A tyrosine on one of the target's helices lies amid the binding site, with leucines from the starting binder gathered against its ring. The target is a TetR family transcriptional regulator C-terminal domain-containing protein from Streptomyces, and the binder is a helical miniprotein of 63 residues.

Target sequence: MDKALTEESDPRTGFARMLHEAATAYTDPGHPAGCLVITAATNYSTLTADIEQDLRERRRANVRSFETRLEDARSRGSLGKDTDTRALAVYFAAVVQGMSQQARDGATTEELRRVAEFAMTVWPPSSAS

Starting binder: SLKNLTERQKEVLWEAYQFALETLGSEGLANFLSLEDIVDYAKEYADEFIEEYGVDPWEVFGQ

A model of the two together, with the target as the first chain:
């Protein structure tokens, strides 16, 4: 599960943070940590057999993590009781994937931050009453 | 698309994925990159990639 989703106690805040962090990460190349100390002790021959399939499975796991967190949000009343949490998980995954493509196509950090803000309008405002 | 990869290219592609994950700081964000974007990250930071993995991504994957 993404750090934003695990560290934020409020699910709405977690998804908003995740999308804003994606906007920055995909458009600001930054410098990799220069002292990446350890190459993973991974069996490369096994992992390279079908990298597309392996990454597809990892993305499906990411979507399940979104869904679980959205179910938590629904149980807390942050989302309506009839919310289709699976569809909403797929929606947020589509937004993240689209942000990565738009960044590679030249979208700026500012443009992607606005995409993140627009995407979060799917989440109804909190009621104070 | 990255089809018909040599065994060396497949091995380096997994290293490029690991590199992208560390650069982005999030496995979730790395997982949503296309394979072409994963390669492009390694090429964009080729000096750092060579230092870590000992392979030049421009030589392995070409232009």
């Amino acid at each position: 599960m993404d750090k934003a989703l695990t560290e934020e106690s409020d699910p709405r805040t977690g998804f908003a943070r995740m999308l804003h962090e994606a906007a920055t990460a995909y458009t600001d190349p930054g410098h990799p940590a220069g002292c990446l100390v350890i190459t993973a002790a991974t069996n490369y021959s096994t992992l390279t057999a079908d990298i597309e399939q392996d990454l597809r499975e990892r993305r499906r796991a990411n979507v399940r993590s979104f869904e679980t967190r959205l179910e938590d949000a629904r149980s807390r009343g942050s989302l309506g009781k009839d919310t289709d949490t699976r569809a909403l998980a797929v929606y947020f995954a589509a937004v993240v994937q689209g942000m990565s493509q738009q960044a590679r196509d030249g979208a700026t950090t500012e443009e992607l931050r606005r995409v993140a803000e627009f995407a979060m309008t799917v989440w109804p405002p909190s009621s104070a009453s | 698309s990255l089809k018909n990869l040599t065994e060396r290219q497949k091995e380096v592609l997994w290293e490029a994925y690991q590199f992208a994950l560390e650069t982005l700081g999030s496995e979730g964000l790395a997982n949503f990159l296309s394979l072409e974007d994963i390669v492009d990250y390694a090429k964009e930071y080729a000096d750092e990639f060579i230092e870590e993995y000992g392979v030049d991504p421009w030589e392995v994957f070409g232009q």

Every structure and every change in binding described here comes from computation, not experiment. Each variant mutates the working design, meaning the best binder so far.

Binder L33, in a loop, rests against target Y26. How does L33Y fare?

Result: It scores far below the starting design, and no reliable pose is predicted. A larger, polar-tipped ring probably does not fit where the leucine sits.

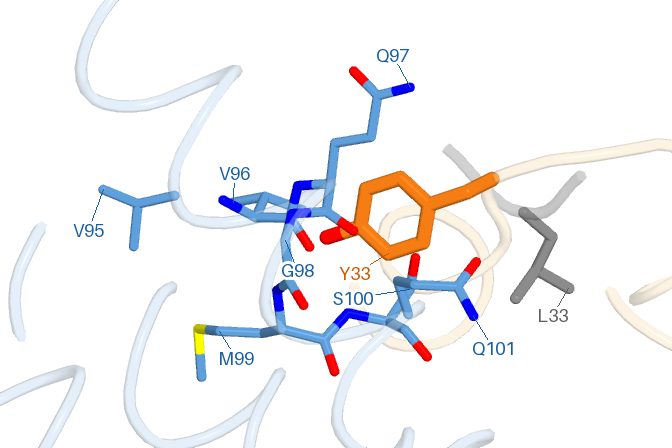
L33Y overlaid on the earlier pose near target V96, S100 and Q101, with the old side chain gray, the new one orange and target residues blue. These views use one predicted model apiece and draw its polar contacts as dashes; some don't hold up in repeat predictions, and the text doesn't count them.

In binder helix 2, N31 touches target R58 and hydrogen-bonds to target N62 and, through its backbone, R59. What does N31F do?

Result: The mutation is computed to be strongly unfavorable. The ring meets target M1, Y26, N62 and V96, but both hydrogen bonds disappear and the binder shifts. Added nonpolar contact apparently cannot replace the polar fit.

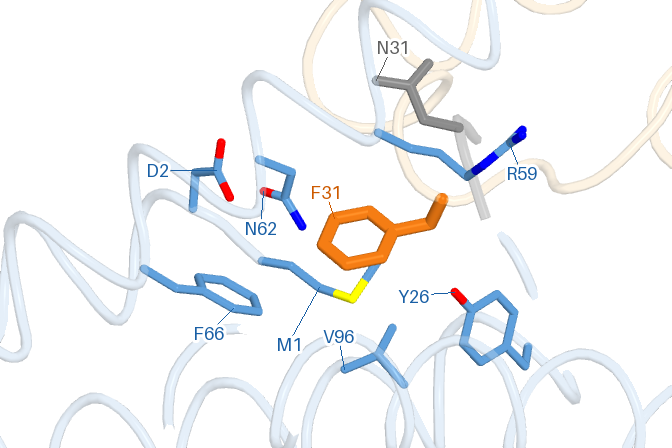
N31F among target M1, Y26, R59, N62 and V96.

Binder L29, in helix 2, lies against target A22 and Y26, while D37, in helix 3, forms a salt bridge with target R104. What follows from L29K with D37S?

Result: The pair scores far below the starting design. The lysine keeps those neighbors and pairs with target D2, the serine touches target R104 without a salt bridge, and the pose moves. Charge in a nonpolar spot may be costly, but neither mutation is tested alone.

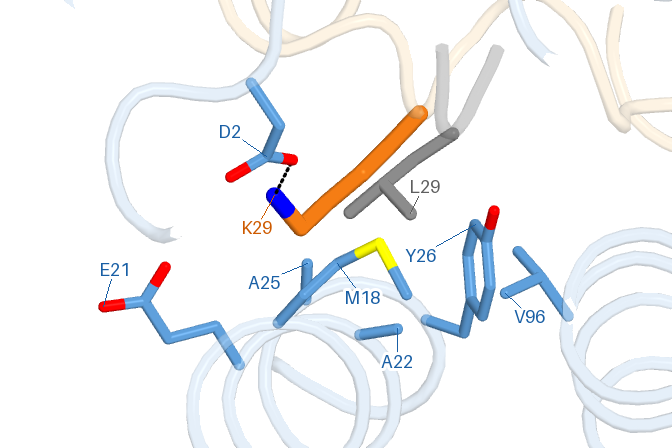
L29K beside target D2, E21, A22, A25 and Y26.

Binder L24, in helix 1, contacts target A25 and Y26. Binder loop residue Y45 covers target P29, G30 and P32, hydrogen-bonding to the backbone of the first two. How do L24I and Y45N fare together?

Result: They are computed to be highly unfavorable, leaving the binder's placement uncertain. Altered branching, the shorter reach of asparagine, or both could be responsible.

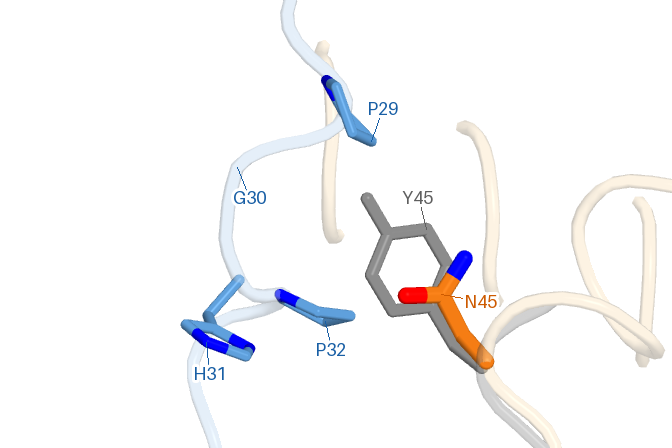
Y45N superimposed on the earlier pose, by target P29 through P32.

What happens when D37A and Y45Q replace both the binder's acid paired with target R104 and its ring on the target's P29 loop?

Result: This variant scores above the start and becomes the working design. The alanine still touches target R104, while the glutamine only grazes target G30, H31 and P32. Elsewhere, binder K10 hydrogen-bonds to the backbone of target A49, and binder W14 and L21 reach target L55 and I38, respectively, although binder L35 leaves target I51. These gains may outweigh the losses, but neither mutation can take sole credit.

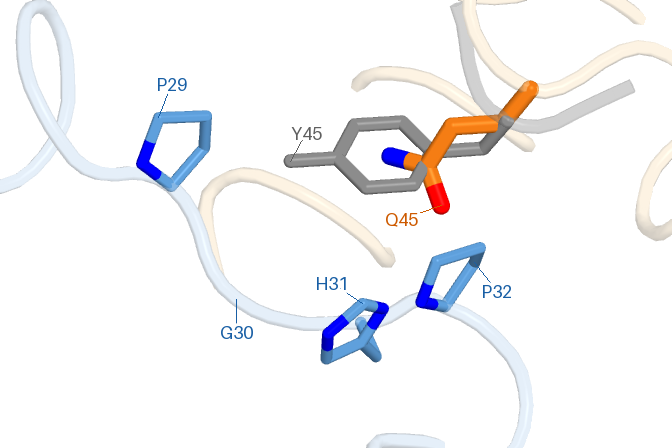
Y45Q alongside target P29, G30, H31 and P32.

In binder helix 2, F32 nestles among target R59, N62, A93, V96 and Q97, its backbone hydrogen-bonded to target S100. What is the effect of F32M?

Result: The variant scores far below the working design and has no dependable pose. Methionine is also nonpolar, so this pocket probably suits the breadth and rigidity of a ring.

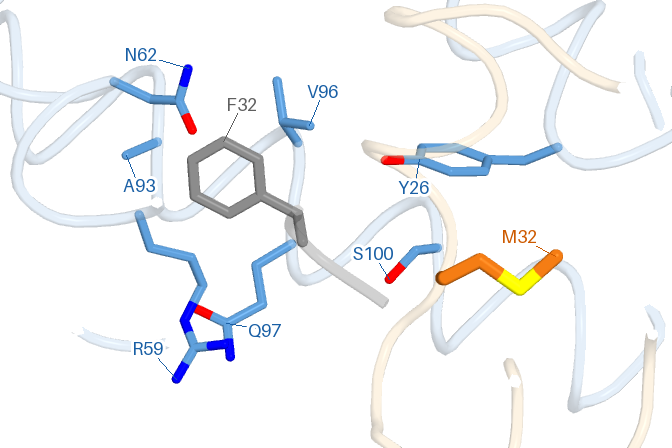
F32M placed on the earlier pose amid target R59, N62, A93, V96 and Q97.

Binder N31 hydrogen-bonds to target R59 and N62, and binder A37 touches target R104. How does N31L with A37D compare?

Result: The combination is computed to be very unfavorable, with no trustworthy placement. Leucine cannot make the side-chain hydrogen bond to target N62, a plausible cost, though the restored aspartate may also contribute.

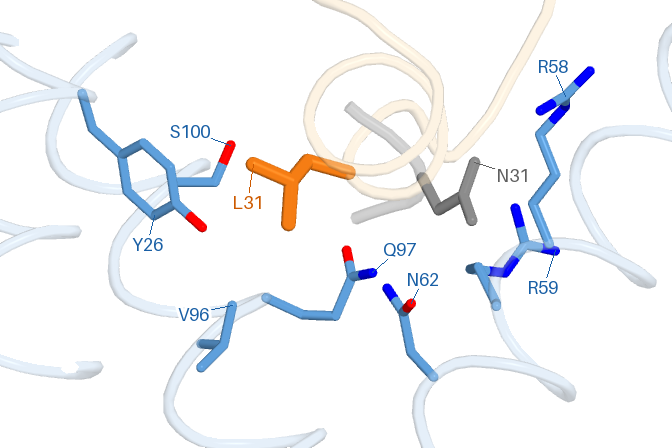
N31L near target Y26, R58, R59 and N62.

What does L33A, which shortens the binder's loop leucine against target Y26, bring?

Result: It scores far below the working design, and the complex is not confidently modelled. Since tyrosine also fares badly here, the position seems to need something close to leucine's size and shape.

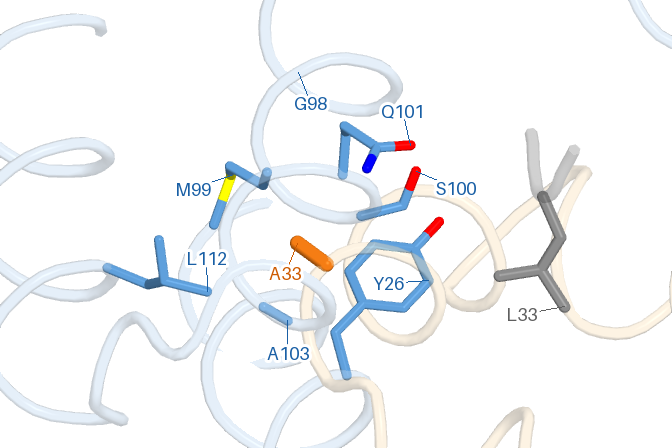
L33A overlaid on the earlier pose, with target Y26, M99, S100 and A103.

Binder N31 and F32 both engage target R59 and N62, one by hydrogen bonding and the other by packing. What comes of N31E plus F32V?

Result: Together they are computed to be strongly unfavorable, and no reliable pose emerges. Valine probably underfills the pocket, and glutamate adds length and charge, but their effects cannot be separated.

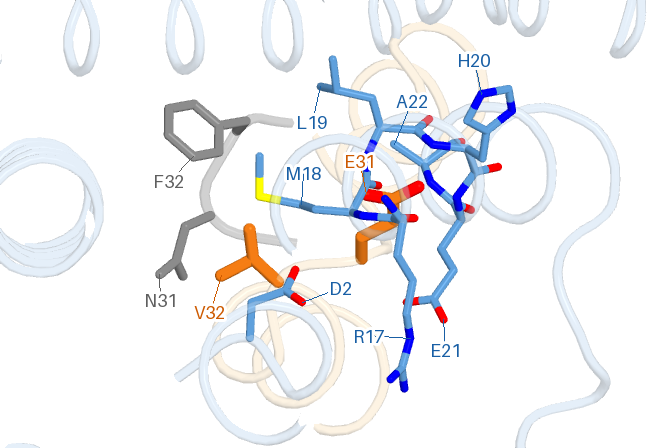
F32V and N31E set onto the earlier pose, with target D2 and R17 through A22.

In binder helix 3, Y41 leans on target P29. Where does Y41V stand?

Result: It scores far below the working design. Valine makes no lasting target contact, and as the binder shifts, its W14 loses target L47 and L55. Aromatic rings stack well on proline, so the tyrosine may help hold the orientation.

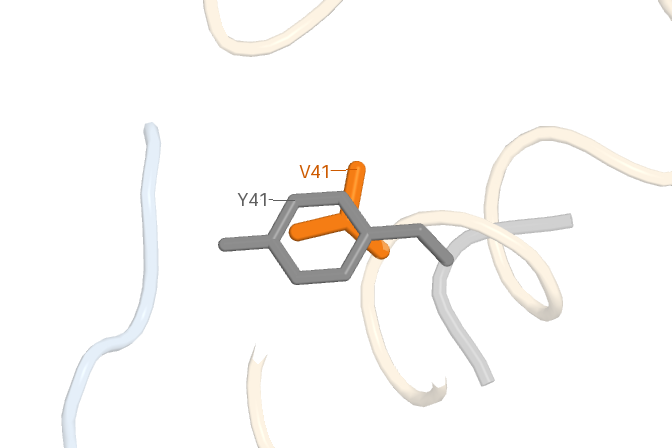
Y41V with the old binder laid onto the new pose and no target residue near enough to draw.

Binder E36, also in helix 3, only brushes target R104. What does E36L do?

Result: The mutation is computed to be very unfavorable, with an uncertain pose. Losing an acid near arginine may matter, but so faint a contact does not explain the size of the effect.

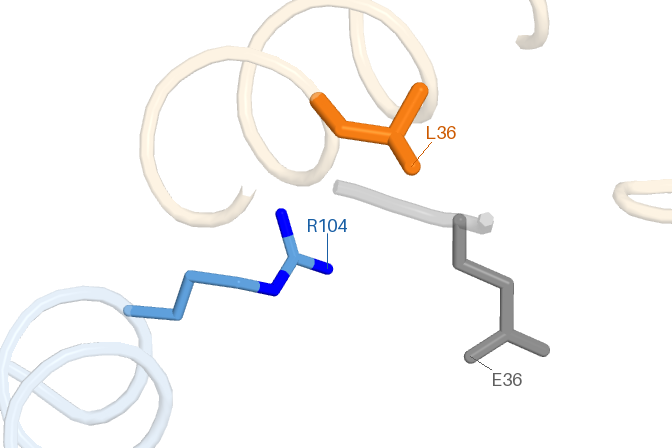
E36L superimposed on the earlier pose beside target R104.

In binder helix 2, G28 makes only glancing contact with target N62. How does G28L fare?

Result: This variant scores above the working design and replaces it, carrying D37A and Y45Q along. The leucine reaches target M18 and F66. It likely helps by covering nonpolar surface that glycine cannot reach, and it may also steady the helix.

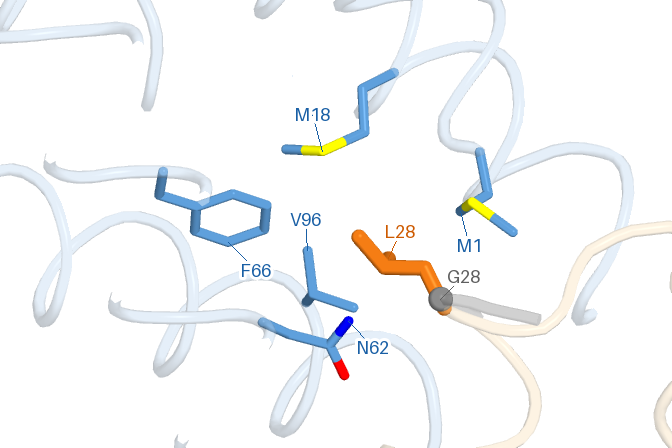
G28L among target M1, M18, N62, F66 and V96.

Binder E15, in helix 1, skims target Y44, while binder E44, in helix 3, now has no consistent partner on the target. What follows from E15V with E44F?

Result: The pair is computed to be highly unfavorable. The valine and phenylalanine merely graze target A41 and P29, respectively. The pose shifts, parting binder W14 from target R58, binder Q18 from target T39, and binder F19 from target P32. Both new side chains seem to bury too little to offset those losses.

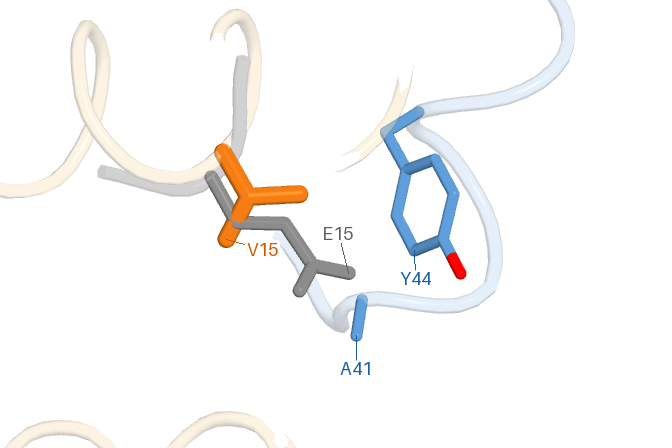
E15V next to target A41 and Y44.

Binder S26, in the loop before helix 2, touches target M1. What is the effect of S26K?

Result: The variant scores far below the working design and cannot be placed with confidence. A long, charged side chain may crowd this turn, though the contacts leave the cause open.

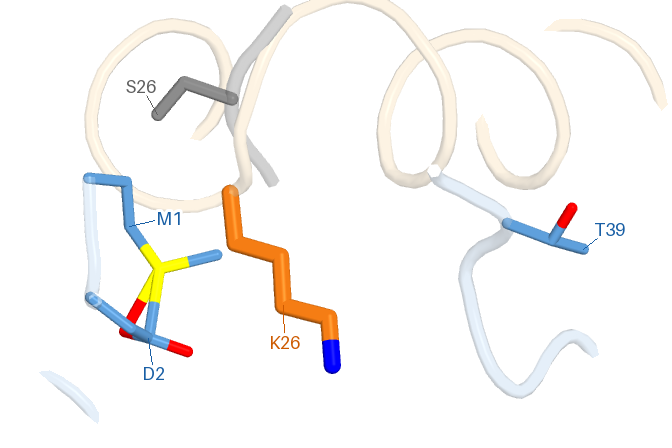
S26K overlaid on the earlier pose near target M1, D2 and T39.

In binder helix 1, L13 sits against target I51. What happens with L13Y?

Result: It is computed to be strongly unfavorable. Tyrosine keeps that contact and adds a hydrogen bond to target D54, but the binder moves and its W14 loses target Y44, L47 and I51. The new bond probably comes at the expense of the neighboring tryptophan's fit.

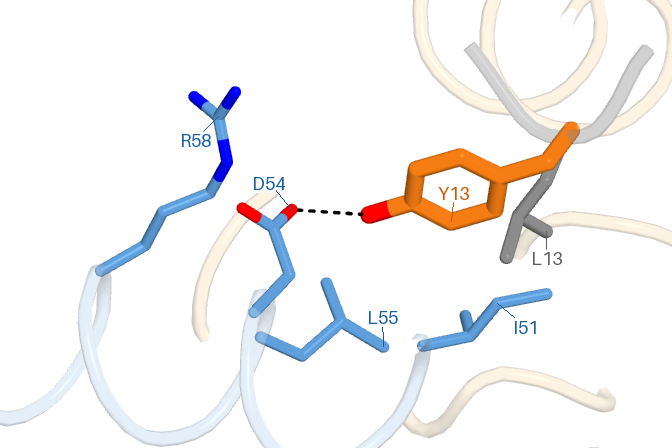
L13Y with the old binder laid onto the new pose, by target I51, D54, L55 and R58.

Binder loop residue Q45 lightly touches target H31 and P32. How does Q45A compare?

Result: Alanine scores far below glutamine, with no dependable pose. Such slight contacts do not account for so large a drop.

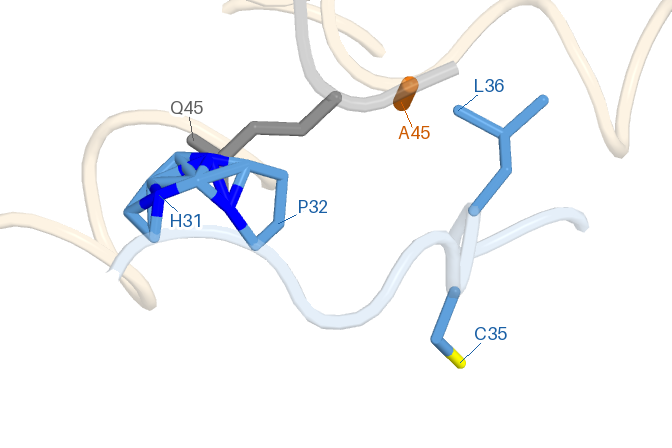
Q45A near target H31, P32, C35 and L36.

In binder helix 1, Q18 contacts target T39 and hydrogen-bonds to the backbone of target A40, while E22 rests on target P32. What do Q18F and E22A do together?

Result: They are computed to be very unfavorable, and the placement becomes unreliable. Phenylalanine cannot supply that hydrogen bond and alanine has less reach, so either could be at fault.

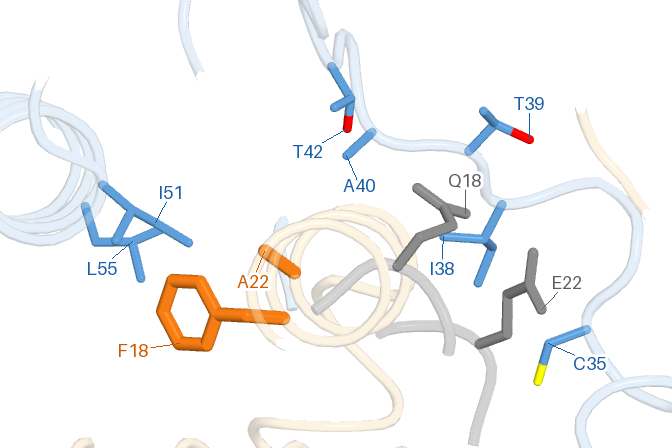
Q18F and E22A set onto the earlier pose, with target C35, I38, T39 and A40.

The best design carries G28L, D37A and Y45Q. It scores far above the start, and its interface is confidently predicted.

Its sequence: SLKNLTERQKEVLWEAYQFALETLGSELLANFLSLEAIVDYAKEQADEFIEEYGVDPWEVFGQ

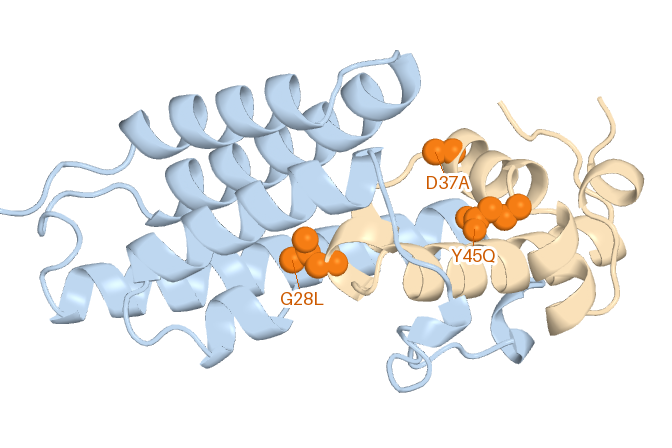
The whole final complex, with the target pale blue, the binder pale orange and the G28L, D37A and Y45Q side chains as orange spheres.

Against this target, the predictions favor closely fitted nonpolar side chains in and around binder helix 2: leucine at 28 for target M18 and F66, leucines at 24, 29 and 33 around target Y26, and phenylalanine at 32 beside target A93 and V96. They favor a small polar asparagine at binder position 31, hydrogen-bonded to target N62.

On the flanks, the preferred model keeps binder L13 and W14 against target I51, binder Q18 bonded to the target backbone, and binder Y41 on target P29. Binder A37 and Q45 are favored as a pair, with binder D40 supplying the salt bridge to target R104.

The predictions argue against resizing binder L33, removing the ring at 32 or 41, and swapping polar residues for nonpolar ones where there is little to bury. A new hydrogen bond or salt bridge is no assurance of better predicted binding when the pose shifts, and even lightly engaged binder residues such as E36 and Q45 are not necessarily free to change.